Single changes in a minibinder against a HigB family toxin

The target is a type II toxin-antitoxin system HigB family toxin from a Poribacteria bacterium.

Target sequence: MRIDRENELAKFAERHPNTRASLNHWAQLMREGSFKSIIELREAFGRVAPVKVRPKRFNRDSITLTVFNISGNDARLIAVVHYAKQVVIIDQVLTHDEYDTGNWRK

Starting minibinder: SEAEIKKYKKELEKLMKKLEKLMKKIEDAGGKITEAQYKELKSLYDDYSKLKDKFEKDPKEKETVRGVNRNRTLIYVGIVLYEN

Co-folded model of the target and the binder:
């Protein structure tokens, strides 16, 4: 699949070097793979969760975010996955603590 | 400074209104994006990115940066869908 905004992974890895190898592995598997559903993503990446979000003020339609666990619980990679076009768009990468606030959903 | 942050938040509100109107038009068209709307999406993406840079240096504005990044993701999805 094509990865858009992939530089967000390098930016996070600069701040959290212990995640760099896992993020690079995730990116390699994603580039080399062709995943047609969340089921296929789970087979390759393990814990992967779909999360519907609705921005509070101005977007009345929900979007589905796909959340990947990186380095166990060290980081969460949040992306939009377009299965039909085979594109993954990186939204953000968060530490476990940042993810647990729930602020990324708002 | 506090005055600069207040100014940038007013600019952000204007961009949020522009994005809301644009996304409603695209939704009403069944997700079809015109060339004019594509150019608007690119302009909005650039404008949001400039505002992100203004807020990113202030740790008090962490939630503002997160909201800006959400909207950049939504705009970027529209850009990618049009181009592909």
């Amino acid at each position: 699949m094509r990865i858009d905004r992939e530089n967000e992974l390098a930016k996070f890895a600069e701040r959290h070097p212990n995640t760099r190898a896992s993020l690079n592995h995730w990116a390699q598997l994603m580039r080399e793979g062709s995943f047609k559903s969340i089921i296929e993503l789970r087979e390759a990446f393990g814990r992967v969760a779909p999360v519907k979000v609705r921005p509070k003020r101005f977007n009345r339609d929900s979007i589905t975010l796909t959340v990947f666990n990186i380095s166990g619980n060290d980081a969460r990679l949040i992306a939009v996955v377009h299965y039909a076009k085979q594109v993954v768009i990186i939204d953000q990468v968060l530490t476990h603590d940042e993810y647990d606030t729930g602020n990324w959903r708002k | 400074s506090e005055a600069e942050i207040k100014k940038y938040k007013k600019e952000l509100e204007k961009l949020m209104k522009k994005l809301e109107k644009l996304m409603k038009k695209i939704e009403d068209a069944g997700g079809k994006i015109t060339e004019a709307q594509y150019k608007e999406l690119k302009s909005l993406y650039d404008d949001y990115s400039k505002l992100k840079d203004k807020f990113e240096k202030d740790p008090k504005e962490k939630e503002t940066v997160r909201g800006v990044n959400r909207n950049r993701t939504l705009i970027y999805v529209g850009i990618v869908l049009y181009e592909n």

Every structure and binding outcome here is a computer prediction, not a measurement.

The first trial is N69A, in the binder's third helix, and against the starting design the variant is a weaker predicted binder. Asn69 only grazes the target's Asp91, yet with alanine there the binder cannot be placed reliably on the target. The polar amide may matter, but so faint a contact does not explain the loss. The starting design remains the incumbent.

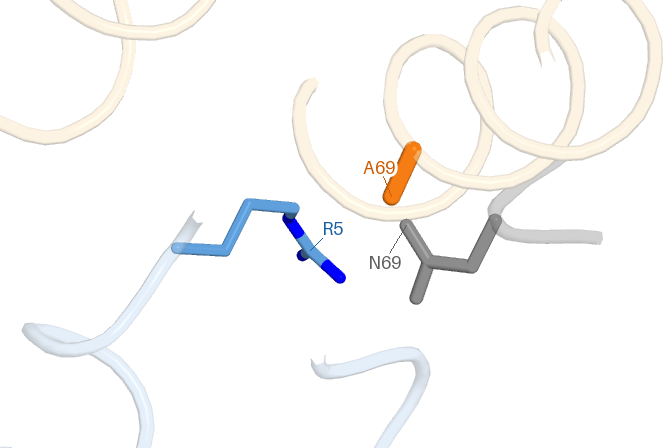
N69A beside target Arg5, with the old side chain in gray, the new one in orange and the target's residues in blue. The close-ups each come from a single predicted structure, whose polar contacts are dashed; a bond that most other predictions lack is treated as absent in the text.

The short version for M16S, in the first helix: worse predicted binding. Met16 lies against the target's Arg57, and the serine variant has no dependable bound arrangement. A small hydroxyl side chain probably cannot reach the surface that the long methionine covers, and Met16 stays.

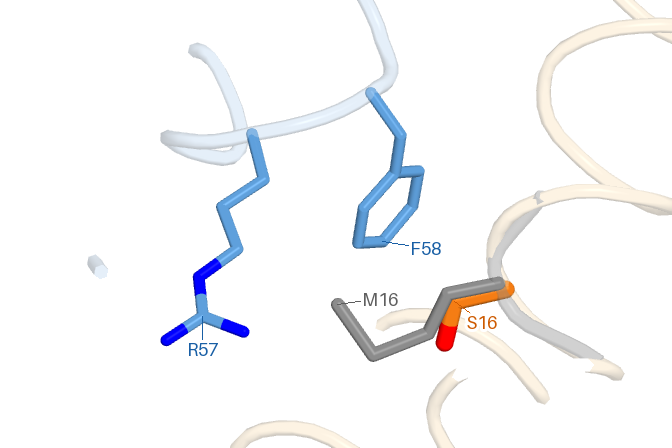
M16S, with the variant laid onto the earlier design's pose, near target Arg57 and Phe58.

The predicted effect on affinity of E27H, further along the first helix, is beneficial. Glu27 hardly meets the target's Asp61, whereas histidine rests against it and forms a hydrogen bond. Trading an acid near another acid for a hydrogen-bond donor is a plausible reason. A salt bridge also appears between binder Glu13 and target Arg57. The variant becomes the incumbent.

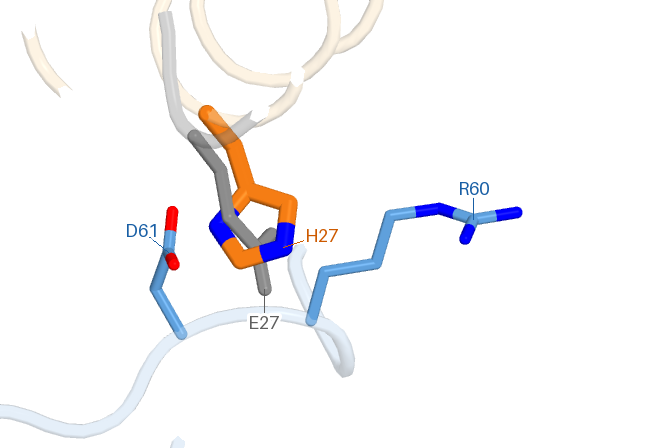
E27H with target Arg60 and Asp61.

Set against that incumbent, K62R in the third helix is predicted to bind equally well. Lys62 forms a salt bridge with the target's Glu98, while arginine, despite its matching charge, finds no lasting partner. The bridge therefore seems to contribute little. The change is not kept.

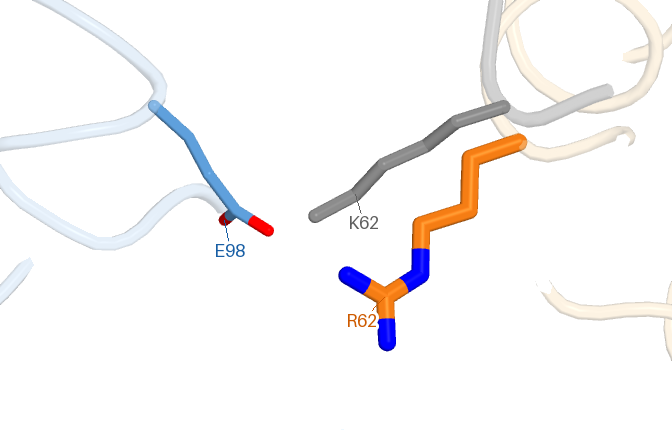
K62R with target Glu98.

For R72L, also in the third helix, the forecast is better binding. Arg72 holds its positive charge near the target's Arg5; leucine instead nestles against that residue. This probably replaces repulsion with useful packing, since an arginine offers a hydrocarbon stem as well as a charge. The binder's Tyr45 also settles against Arg5. Like charges draw together elsewhere, binder Lys52 near target Arg5 and binder Glu56 near target Glu8, without cancelling the gain. Leu72 is carried forward.

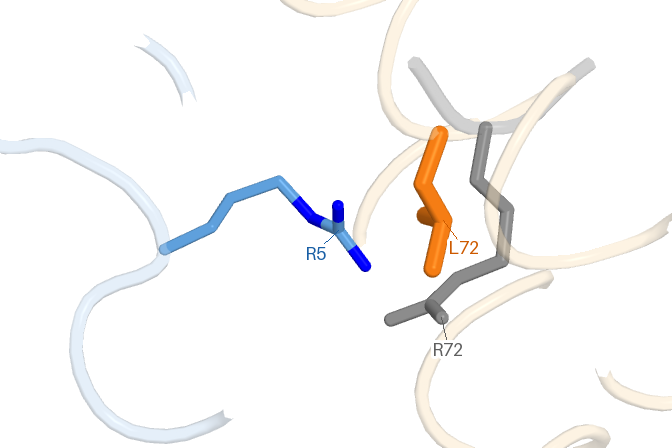
R72L with target Arg5.

The expected effect of R70T on affinity is severely detrimental. From the third helix, Arg70 lies along the target's Asp91, forms a salt bridge with it and donates a hydrogen bond to the backbone of target Trp104. With threonine, no trustworthy complex emerges. A short, neutral side chain presumably cannot supply either the reach or the charge, so Arg70 stays.

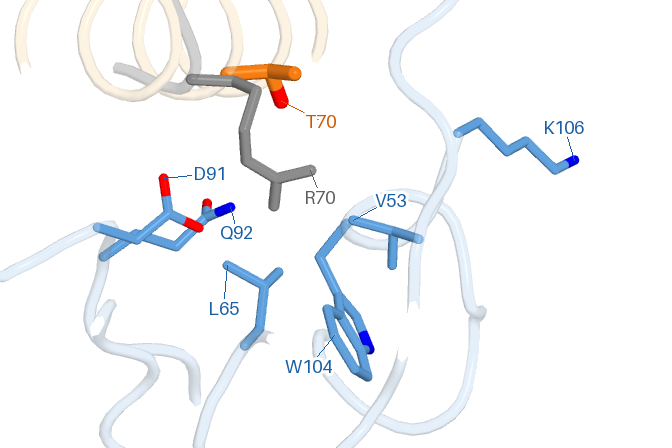
R70T among target Val53, Leu65, Asp91, Gln92, Trp104 and Lys106.

The L74K variant, one helical turn further on, is modelled as a far weaker binder than the incumbent. Leu74 sits in a hydrophobic patch made by the target's Pro55, Phe58 and Ile63. Lysine still meets Pro55 and Phe58 but loses Ile63. The likely cost is poorer packing, together with bringing a charged amine into nonpolar surroundings that cannot replace its water. The change is dropped.

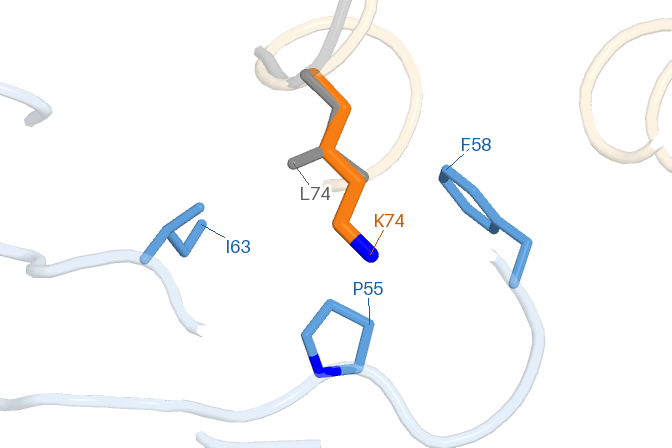
L74K with target Pro55, Phe58 and Ile63.

In brief, R66S in the third helix is predicted to improve binding. Arg66 leans on the target's Asn103 and Trp104 and hydrogen bonds to the Asn103 backbone. Serine gives these up for a hydrogen bond to target Gln92, and binder Thr73 comes to rest on target Val80. Perhaps the smaller residue lets the helix seat better, which would outweigh the lost contacts. Ser66 joins the incumbent.

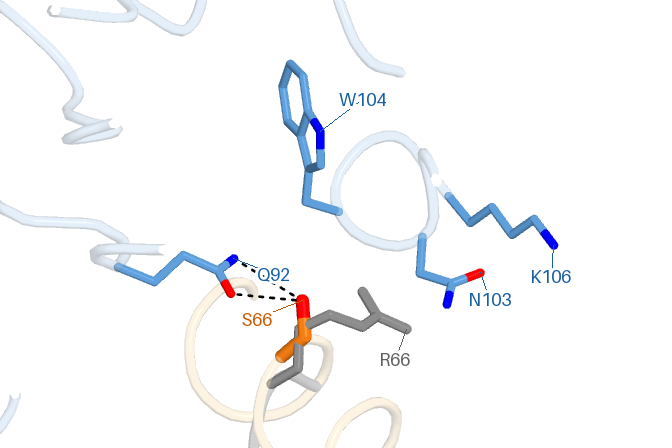
R66S with target Gln92, Asn103, Trp104 and Lys106.

No effect on affinity is expected from H27K, back in the first helix. In the present incumbent His27 only brushes the target's Asp61, its earlier hydrogen bond having gone. Lysine bonds to the backbone of target Asn59 instead, apparently swapping one marginal contact for another. His27 is retained.

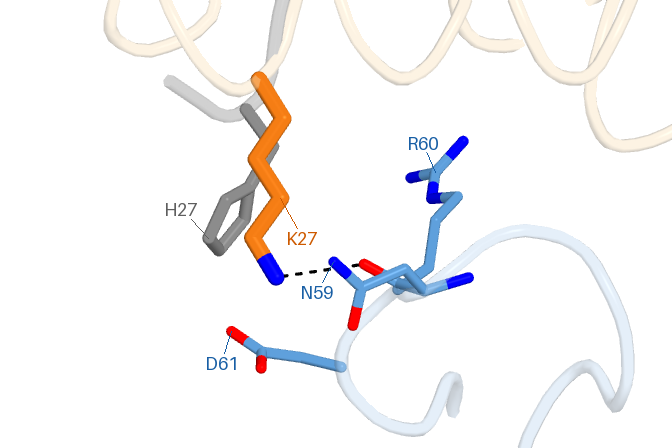
H27K with target Asn59, Arg60 and Asp61.

Compared with the incumbent, R70M is a much weaker predicted binder. Arg70 now presses on the target's Leu65 as well as Asp91, keeping its salt bridge and its bond to the Trp104 backbone. Methionine merely skims these residues and target Val53. Binder Thr73 also loses its packing against Asp91, and new hydrogen bonds, from binder Ser66 to the target's Asn103 backbone and from binder Tyr76 to target Asp4, do not compensate. Taken with R70T, this suggests that length alone is not enough and that the site depends on the charged, hydrogen-bonding guanidinium group. Arg70 stays.

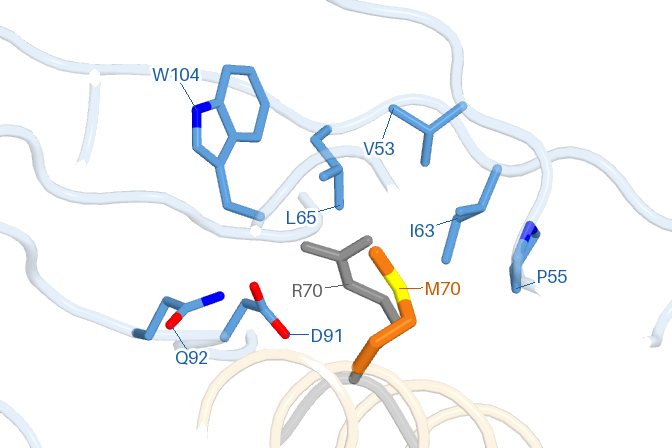
R70M among target Val53, Pro55, Ile63, Leu65, Asp91, Gln92 and Trp104.

The short version for Y76K, in the third helix: much better predicted binding. Tyr76 lies against the target's Asp4, Arg5 and Ile89. Lysine lets go of Arg5, keeps the packing with Asp4 and Ile89, and adds a salt bridge to Asp4. Its methylene chain seems to stand in for the ring while its amine pairs with the acid, a partner that lysine lacks at binder position 74. This variant becomes the incumbent.

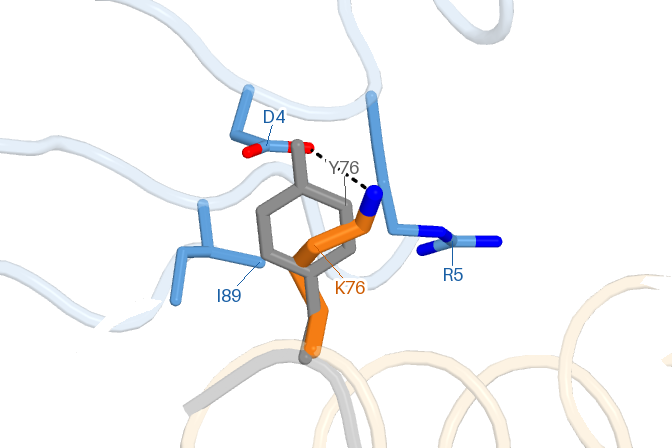
Y76K with target Asp4, Arg5 and Ile89.

The predicted effect of M16E on affinity is negligible. In the first helix, Met16 covers the target's Arg57 and Phe58, and glutamate exchanges that packing for a salt bridge to Arg57. Given the earlier loss with serine, the position may need a side chain long enough to engage Arg57, whether by packing or by charge. The incumbent keeps methionine.

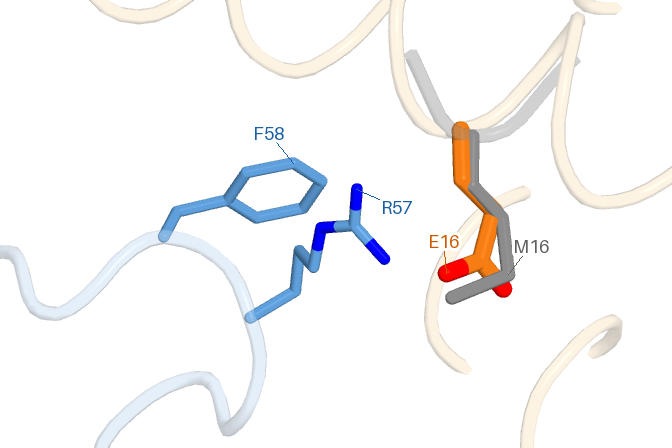
M16E with target Arg57 and Phe58.

The K24D variant, also in the first helix, is computed to bind about as well as the incumbent. Lys24 has no persistent contact with the target, while aspartate forms a salt bridge with target Arg60. An ion pair can cost about as much in lost hydration as it returns, which may be the case here. The change is not adopted.

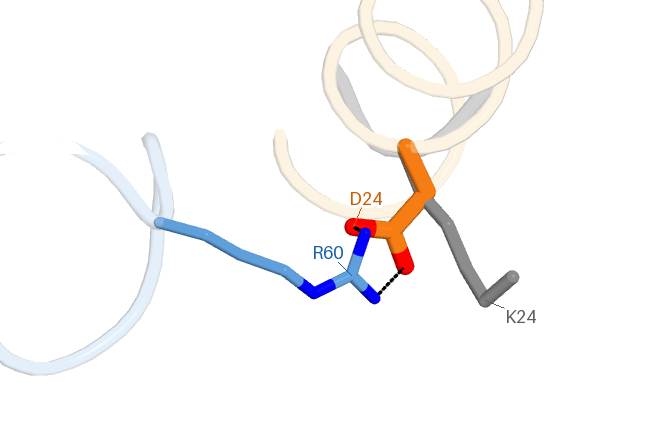
K24D with target Arg60.

For E20M, the forecast is no real difference in binding. Glu20, in the first helix, rests on the target's Arg57 and Phe58 and pairs with the arginine's charge. Methionine preserves the packing without the salt bridge, and binder Asn71 slips off Phe58. A more hydrophobic contact may offset those losses, or they may simply be minor. Glu20 stays.

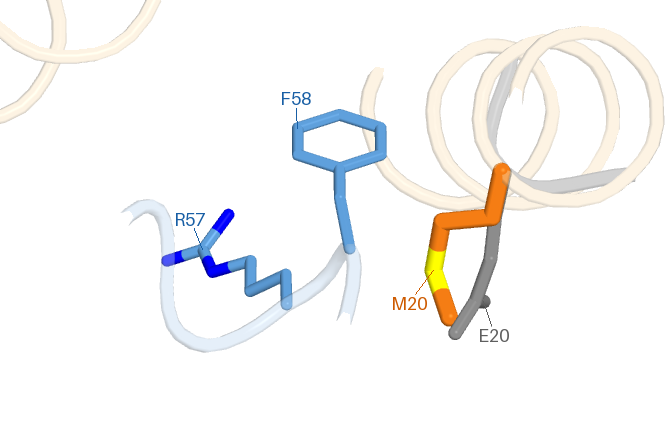
E20M with target Arg57 and Phe58.

No effect on affinity is expected from E63K, a charge reversal in the third helix. Glu63 sits against the target's Asn103 and hydrogen bonds to it, whereas lysine makes only glancing contact. Like the neighbouring salt bridge from binder Lys62, this interaction appears dispensable. The incumbent is unchanged.

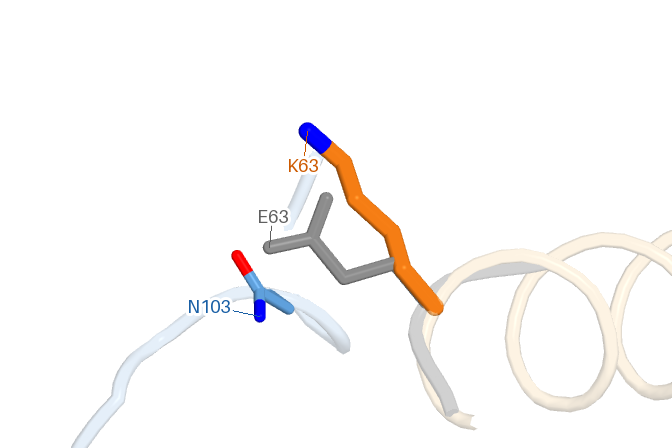
E63K with target Asn103.

Set against the incumbent, D53L in the second helix is an equivalent binder by prediction. Asp53 scarcely reaches the target's Lys11, and leucine holds no stable contact. With so little engagement either way, there is probably little to gain or lose, and Asp53 remains.

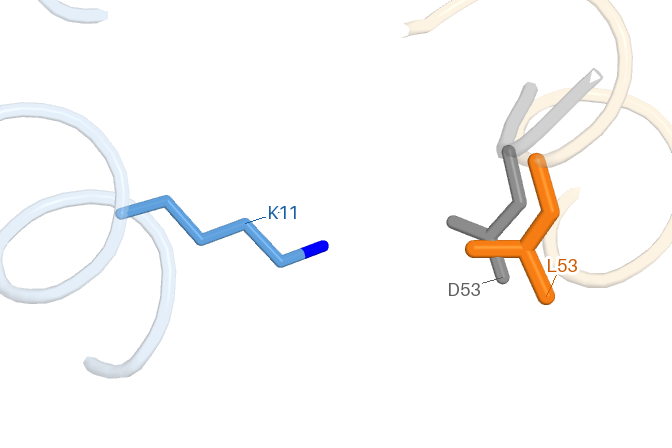
D53L with target Lys11.

In brief, L81V, near the end of the third helix, is expected to leave binding as it is. Leu81 lightly touches the target's His82; valine brushes both His82 and Lys85, and the binder's Val80 gains packing against target Lys85. This loosely engaged position seems to accept either aliphatic side chain. The change is not carried forward.

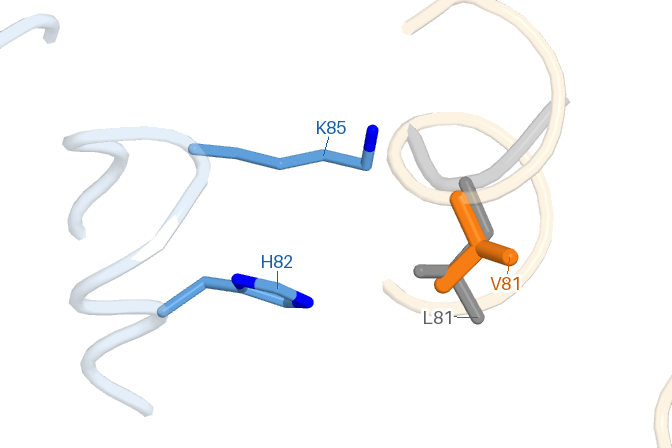
L81V with target His82 and Lys85.

The best design overall carries E27H, R72L, R66S and Y76K. It is predicted to bind far better than the starting design, and its interface is modelled with confidence.

Final sequence: SEAEIKKYKKELEKLMKKLEKLMKKIHDAGGKITEAQYKELKSLYDDYSKLKDKFEKDPKEKETVSGVNRNLTLIKVGIVLYEN

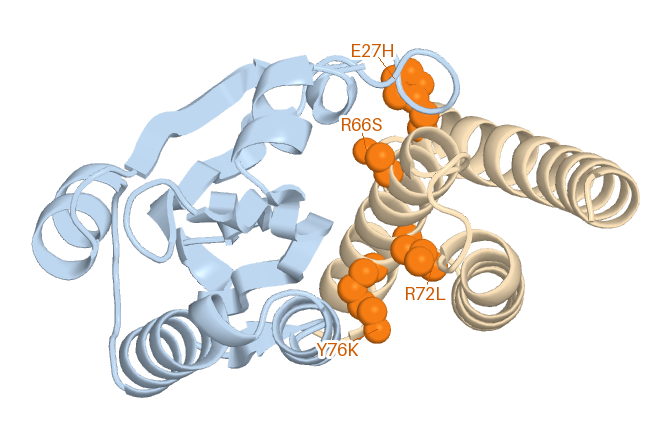
The whole final complex, with the target in pale blue, the binder in pale orange and the side chains that differ from the start as orange spheres.

The predictions favor a binder whose third helix carries the interface and matches the target's chemistry turn by turn. They call for arginine at position 70, reaching target Asp91 and the Trp104 backbone, and a hydrophobic residue such as leucine at 74, against target Pro55, Phe58 and Ile63. Lysine at 76, which packs with target Ile89 while pairing with Asp4, brings the largest predicted gain. Leucine is preferred to arginine at 72, beside target Arg5, and a small serine to arginine at 66, beside target Gln92. The binder's Asn69 is worth keeping: in the final complex it hydrogen bonds to target Arg5 and lies against Gln92. Binder Thr73 bonds to target Arg5 and Asp91, though no trial tests it.

The first helix provides support along the target loop bearing Arg57 and Phe58. Methionine or glutamate serves at binder position 16, and at 27 histidine is favored over glutamate, with lysine doing about as well as histidine. The changes tried at binder positions 20, 24, 53, 62, 63 and 81 leave predicted binding about the same, even when they make or break a salt bridge. What the predictions advise against is replacing the binder's Arg70 with a neutral residue, putting lysine into the hydrophobic patch at 74, trimming 16 to serine or 69 to alanine, and leaving a like charge at 72 opposite target Arg5 or at 27 opposite target Asp61.